The starting design is a 68-residue minibinder whose two helices lie against a bacterial heme NO-binding domain-containing protein.

Target: MYGMINKFISTTVINRYGQSAWDEIKTSLGDYESTFLEVQPYSDEVTFGIVGASVEHLNVDLAVFLRQMGEDWVKETSQGSYKEMYSLVSGGAFEFISNLNNMHQVISAQLEELVPPSFLCEKNDDGSITIHYHSSRDGLEPFVEGLLMGVCEHFNQPATVSTVKLRDENNPFSTFRIDFK

Starting binder: LIKAFLKFMDAFEKYMEAFSKFMKVYKESGGGNTPELQEALEELKEAMKELYKRFDKFAEEYAKALQQ

Predicted starting complex, target first:
Amino acid sequence: MYGMINKFISTTVINRYGQSAWDEIKTSLGDYESTFLEVQPYSDEVTFGIVGASVEHLNVDLAVFLRQMGEDWVKETSQGSYKEMYSLVSGGAFEFISNLNNMHQVISAQLEELVPPSFLCEKNDDGSITIHYHSSRDGLEPFVEGLLMGVCEHFNQPATVSTVKLRDENNPFSTFRIDFK
Amino acid sequence: LIKAFLKFMDAFEKYMEAFSKFMKVYKESGGGNTPELQEALEELKEAMKELYKRFDKFAEEYAKALQQ
Repeated sequence: MYGMINKFISTTVINRYGQSAWDEIKTSLGDYESTFLEVQPYSDEVTFGIVGASVEHLNVDLAVFLRQMGEDWVKETSQGSYKEMYSLVSGGAFEFISNLNNMHQVISAQLEELVPPSFLCEKNDDGSITIHYHSSRDGLEPFVEGLLMGVCEHFNQPATVSTVKLRDENNPFSTFRIDFK
Repeated sequence: LIKAFLKFMDAFEKYMEAFSKFMKVYKESGGGNTPELQEALEELKEAMKELYKRFDKFAEEYAKALQQ
């Protein structure tokens, strides 16, 4: 399991920053690598070391890195082991996001103890999508933006995604906007 | 912050695995309520519980990091 996460992190760094950047990050893990060879490859400590070294070596803003991770996560999972999840609908990004939200609400209602996040989708007159993101679990907007970008790319609908409103004390929703090219 | 992110990503992967299994079993059963579908649904429910828990923890740690 952590082997897939480690592979995903390395793939993201290589794709976004190049093989040379990844080779330098691996070199900075040299002390961990000797321990790594003596330990099973799926330890939490190894994965933590990889992510920490990547963020530190790349000197990137955390929000930028989370956005990249979100986008690449969809690309990796939609072309590989988890592609069935993306077959939820036969439509495009709007239909997928809408039906995913509906499924979460239905299943969470059966649990009675969960308050699911909500990502209510609206298609605007100009064909753009507005997503009203409500969660008691705010703080992942950059990662969610990345996920939304990846979904649009998966359905061959090139787009830009932006956070157009952050939640505040009077309105518990953050709002994303998807603008198609 | 990193530990919370990785625990969230681990829960997210398990959720996607459970969801993919549920979709596969649902399609193979023709939408029937079989023991296999019920088992897949219970696994998905448990993965969703863990996902929301780890999301809350990561969101909390992310908010703290932004204050710094």

Helix 1 supplies most of the interface, running from the target's Phe48 and Val51, past Trp73, to Met85 and Leu88. Helix 2 returns along the target's His104, Pro117 and Leu140. All structures here are modelled, and binding effects are predicted from them rather than measured.

Each mutant is built on the best design so far, the baseline. Residues belong to the binder unless identified as the target's.

Q: How does Leu1→Ile + Leu6→Phe + Lys45→Arg compare with the starting design?

A: Its predicted affinity falls short. In helix 1, Phe6 adds the target's Ile5 and Ile9, while Arg45 in helix 2 gains a hydrogen bond to the target backbone. At the tip, however, Ile1 nearly loses target Leu62. The contacts don't clearly explain the decline.

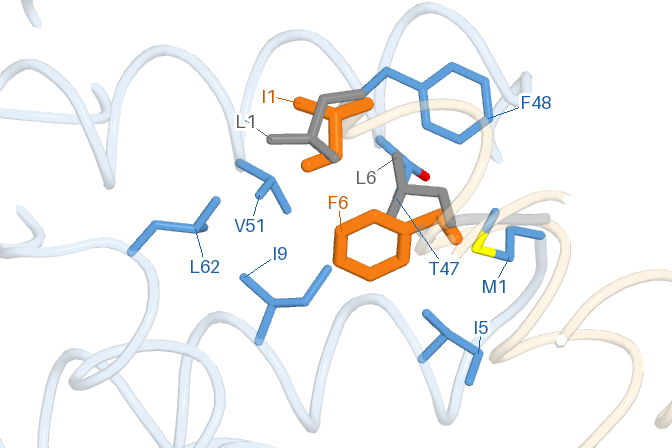
Leu6→Phe + Leu1→Ile near target Ile5, Phe48 and Leu62, with old side chains gray, new ones orange and target residues blue. Only one of the repeated predictions is pictured each time, with dashes for its possible hydrogen bonds; some don't hold up in repeat predictions, and the text doesn't count them.

Q: Is binding preserved, improved or reduced after Tyr52→Phe + Phe55→Trp?

A: Improved, the prediction says. On helix 2, Phe52 gives up a hydrogen bond to target His104 but still rests against it. Trp55 keeps target Leu140, trades Ser135 for Pro117, Phe119 and Val144, and hydrogen-bonds to Tyr133. Its larger ring plausibly fills this pocket better, though neither change is tested alone. Both enter the baseline.

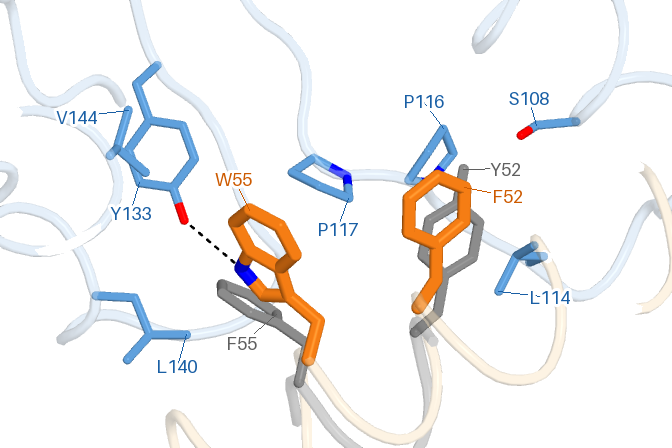
Tyr52→Phe + Phe55→Trp among target Leu114, Pro117, Tyr133 and Leu140.

Q: How does Asp10→His + Lys24→Phe + Leu44→Asn look for binding?

A: Unremarkable, with predicted binding about unchanged. Phe24 covers target Glu84, Met85 and Leu88, where lysine only grazed the first, and His10 meets target Tyr2. Polar Asn44 loses leucine's contact with target Met103, and the binder shifts. Gains and losses may cancel, and the baseline stays.

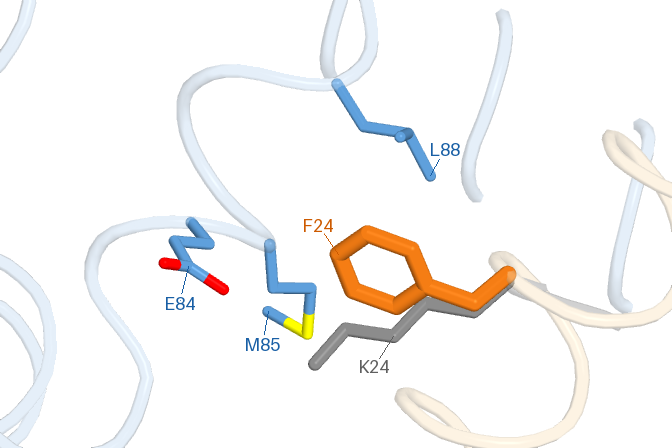
Lys24→Phe beside target Glu84, Met85 and Leu88, with the old binder overlaid on the new pose.

Q: Plainly, does Met9→Phe + Met23→Leu + Lys24→Arg help or harm?

A: Neither, really, as modelled. Phe9 adds target Ile5 and Phe8, Leu23 trades target Glu84 for Met85, and Arg24 remains peripheral. Lys27 loses its salt bridge to target Glu84, perhaps offsetting the extra packing. Nothing carries forward.

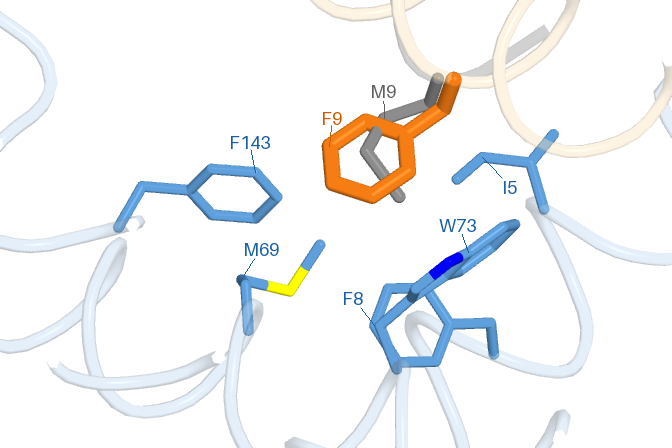
Met9→Phe among target Ile5, Phe8, Trp73 and Phe143.

Q: Would Phe8→Pro + Phe52→Leu be expected to raise or lower binding?

A: Lower it sharply, by prediction. No reliable bound arrangement emerges, so the new contacts are unknown. Phe8 had rested on target Phe143, and Phe52 on the target's Leu114–Pro117 loop. Proline may disrupt helix 1, since it cannot donate a backbone hydrogen bond.

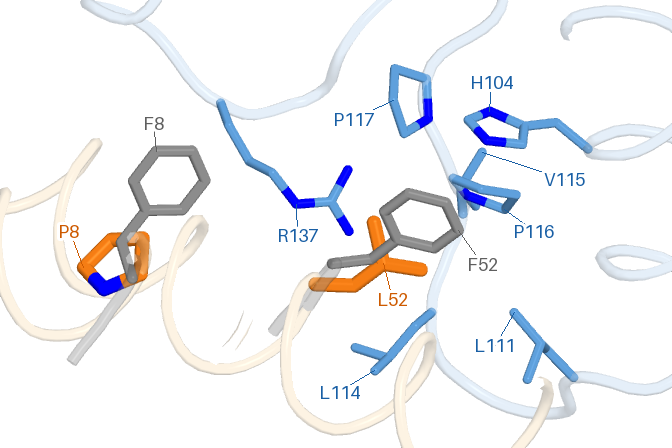
Phe52→Leu + Phe8→Pro, shown with target His104, Leu114, Pro116 and Pro117.

Q: What is the expected outcome of Phe5→Leu + Ser20→Phe + Asp56→Asn?

A: Diminished binding is predicted. Leu5 touches target Phe143 instead of Leu66 and Met69. Phe20 cannot make serine's hydrogen bonds to the backbone of target Tyr82 and Met85. Neutral Asn56 keeps a hydrogen bond to target Ser136 but loses the salt bridge to Arg137. Any of these could contribute.

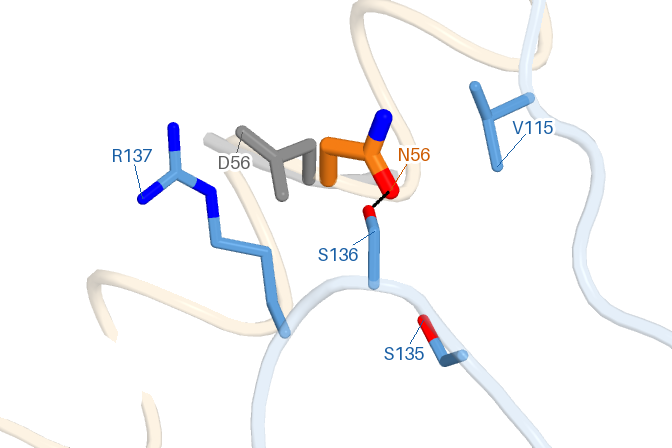
Asp56→Asn beside target Ser136 and Arg137.

Q: How does Glu13→Met + Phe52→Arg compare with the baseline?

A: It falls far short in predicted affinity, and the binder cannot be placed with confidence. Methionine cannot reproduce Glu13's hydrogen bond to target Tyr82, and arginine brings charge to a largely nonpolar patch. Both explanations are plausible, but neither is established.

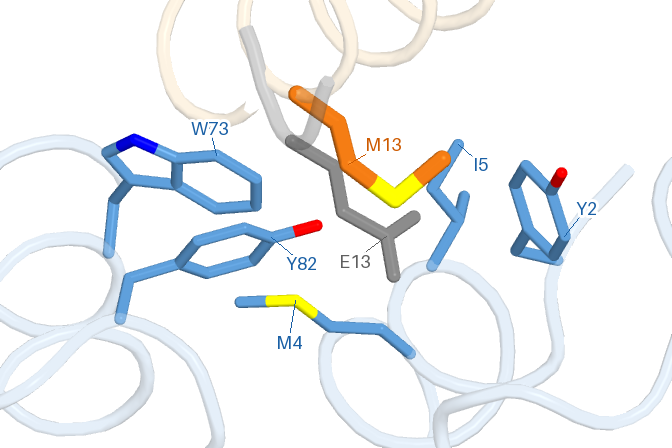
Glu13→Met near target Met4, Trp73 and Tyr82.

Q: Does Leu1→Arg + Glu13→Leu + Phe19→Leu preserve, improve or reduce binding?

A: It reduces predicted binding. Arg1 still meets target Leu62. Leu13 keeps glutamate's neighbours but lacks its hydrogen bond to target Tyr82, while the smaller Leu19 no longer reaches target Leu88 or Leu100. Helix 1 may thus lose both a polar anchor and useful bulk.

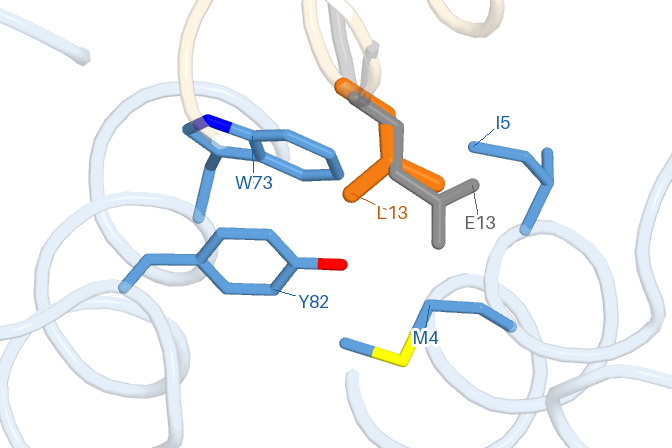
Glu13→Leu beside target Met4, Ile5, Trp73 and Tyr82.

Q: How does Lys24→Arg + Ala59→Met look?

A: Poor; computed binding deteriorates. Arg24, like lysine, only brushes target Glu84. Ala59 touched target Leu140, and methionine extends to the target's Ser135, Arg137 and Gly139 as well. Asp56 stops packing against target Arg137, so crowding is possible, but the contacts offer no firm explanation.

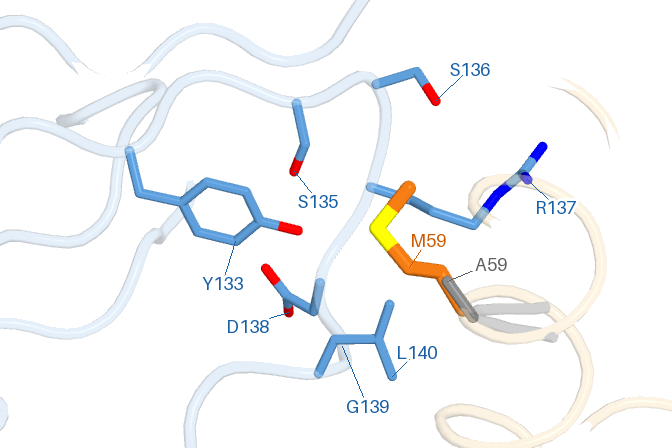
Ala59→Met near target Ser135, Arg137, Gly139 and Leu140.

Q: Does Glu17→Asp + Phe19→Ile + Lys45→Phe help or harm?

A: It harms predicted binding badly, leaving no trustworthy complex to inspect. The changes shorten the side chain lying against target Tyr82, remove the ring beside target Leu88 and Leu100, and eliminate lysine's hydrogen-bond donor for target Gln110. Their effects cannot be separated.

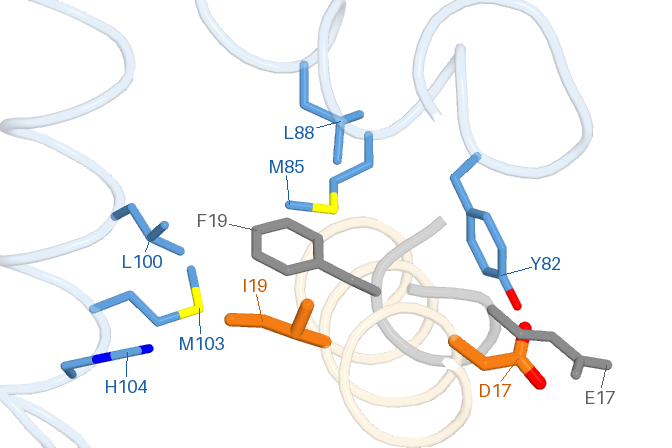
Phe19→Ile + Glu17→Asp with target Tyr82, Met85, Leu88 and Leu100.

Q: Should Ile2→Leu + Phe52→Gly raise or lower binding?

A: Neither; predicted binding stays about level, and the baseline stands. Leu2 keeps target Val51 and trades Phe48 for Val55 and Phe65. Gly52 surrenders all the ring's packing, surprisingly without a net penalty. The binder shifts and Phe5 gains target Leu140 and Phe143, which may compensate.

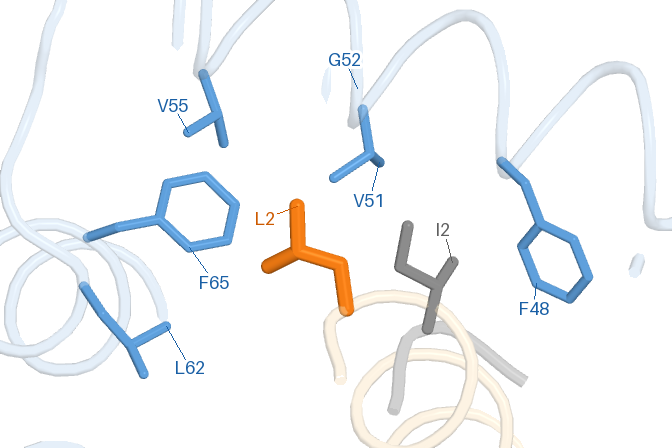
Ile2→Leu among target Phe48, Val51, Val55 and Phe65.

Q: What should we expect from Phe12→Met + Met16→Gln + Glu60→Arg?

A: Greatly improved binding, according to the prediction. Midway along helix 1, Met16 offered only packing. Gln16 is similar in size but hydrogen-bonds to target Trp73, Thr77 and Tyr86, plausibly satisfying polar groups within this aromatic patch. Met12 keeps target Trp73 and Phe143 but loses Leu147. Arg60 puts like charge beside target Arg137, whose salt bridge with the binder's Asp56 disappears. The changes are not isolated, and all three enter the baseline.

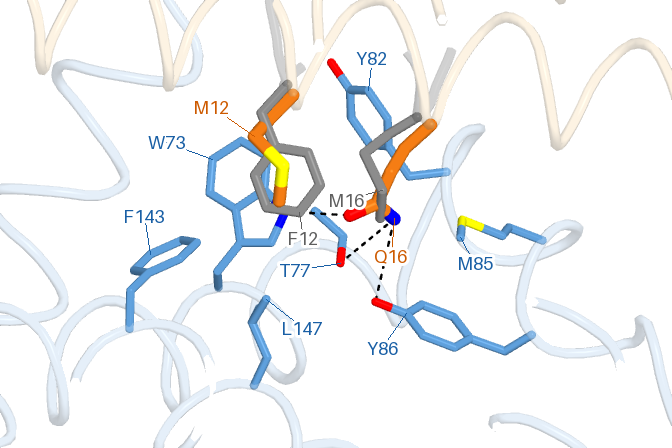
Met16→Gln + Phe12→Met among target Trp73, Thr77, Tyr86 and Phe143.

Q: How does Gln16→Met + Phe19→Val measure up to the baseline?

A: Its predicted affinity falls far short. Met16 occupies the same site without glutamine's hydrogen bonds. Val19 retains target Met85 but loses Leu88, Leu100 and Met103. This fits a role for Gln16, although the lost ring could also account for the drop.

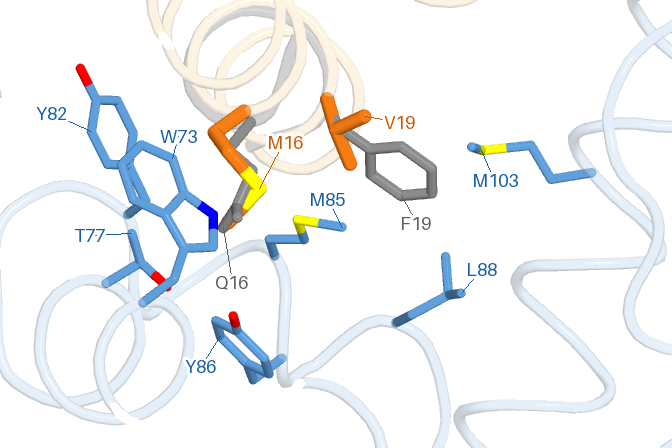
Gln16→Met + Phe19→Val near target Trp73, Thr77, Met85 and Leu88.

Q: Is binding preserved, improved or reduced with Leu6→Ile + Met23→Leu + Leu51→Phe?

A: Improved, as computed. Ile6 keeps target Thr47 and Phe48 while adding Tyr2 and Val51. Leu23 keeps target Leu88 and adds Glu84 and Met85. These branched side chains may fit more snugly, though Leu23 also appeared in an earlier mutant with no net gain. Position 51 makes no consistent target contact before or after. All three carry forward.

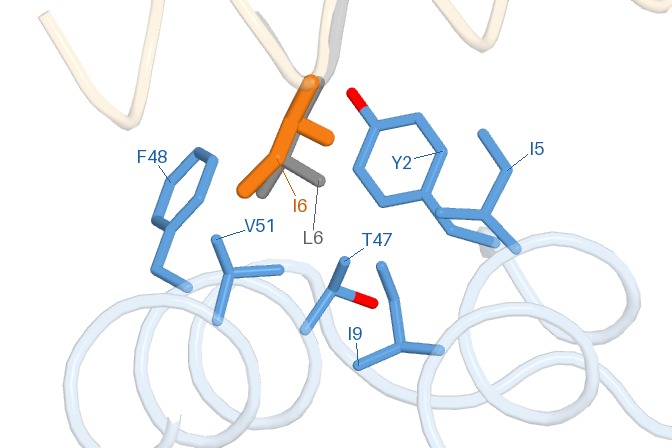
Leu6→Ile beside target Tyr2, Thr47, Phe48 and Val51.

Q: How does Glu28→Ala + Gly32→Lys + Glu39→Lys look for binding?

A: Unremarkable, with little predicted difference. These positions lie in or near the loop joining the helices, and none holds a lasting target contact in either version. That probably explains why the more positive charge matters little. The baseline is kept.

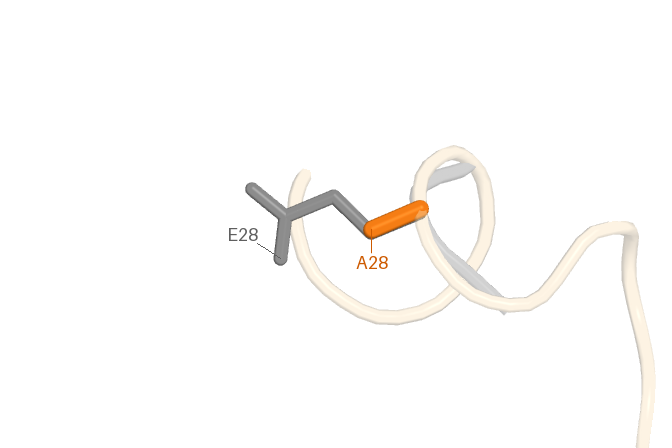
Glu28→Ala, with no target residue near enough to draw.

Q: Does Glu13→Leu + Phe52→Ala help or harm binding?

A: It harms predicted binding severely. Leu13 again lacks the hydrogen bond to target Tyr82. Ala52 keeps target Leu114 and Pro116 but loses His104 and Pro117. Since a mutant with Gly52 held level, small size there cannot simply be blamed.

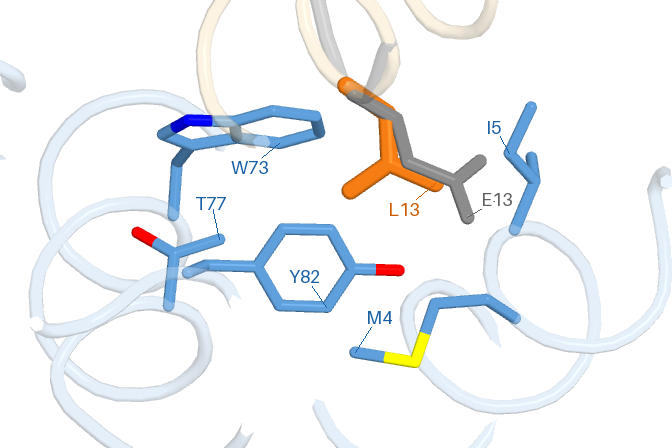
Glu13→Leu among target Met4, Trp73, Thr77 and Tyr82.

The best design overall carries Leu6→Ile + Phe12→Met + Met16→Gln + Met23→Leu + Leu51→Phe + Tyr52→Phe + Phe55→Trp + Glu60→Arg. Its interface is confidently modelled, and it is predicted to bind far better than the start.

Final binder: LIKAFIKFMDAMEKYQEAFSKFLKVYKESGGGNTPELQEALEELKEAMKEFFKRWDKFAREYAKALQQ

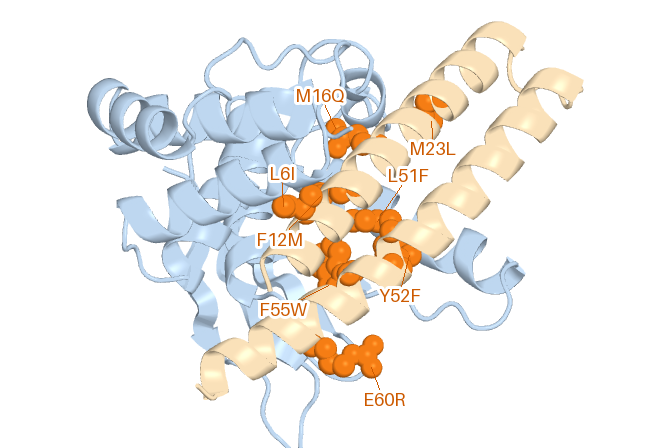
The final complex, with the target pale blue, the binder pale orange and side chains that differ from the start as orange spheres.

For this target, the predictions favor a long hydrophobic face with well-placed polar groups. On helix 1, that means Glu13 hydrogen-bonding to target Tyr82, Gln16 to target Trp73, Thr77 and Tyr86, and a small Ser20 to the target backbone. Nonpolar side chains at 5, 6, 8, 9, 12 and 23 surround them, with an aromatic ring at 19 reaching target Leu88 and Leu100. On helix 2, they favor tryptophan at 55 beside target Tyr133, a small residue at 59, and phenylalanine at 52, although a shifted binder can manage without that ring.

Because the changes come in groups, these preferences remain inferences. Even so, the predictions argue against making position 13 nonpolar, shrinking Phe19, putting a positive charge at 52 or introducing proline into helix 1.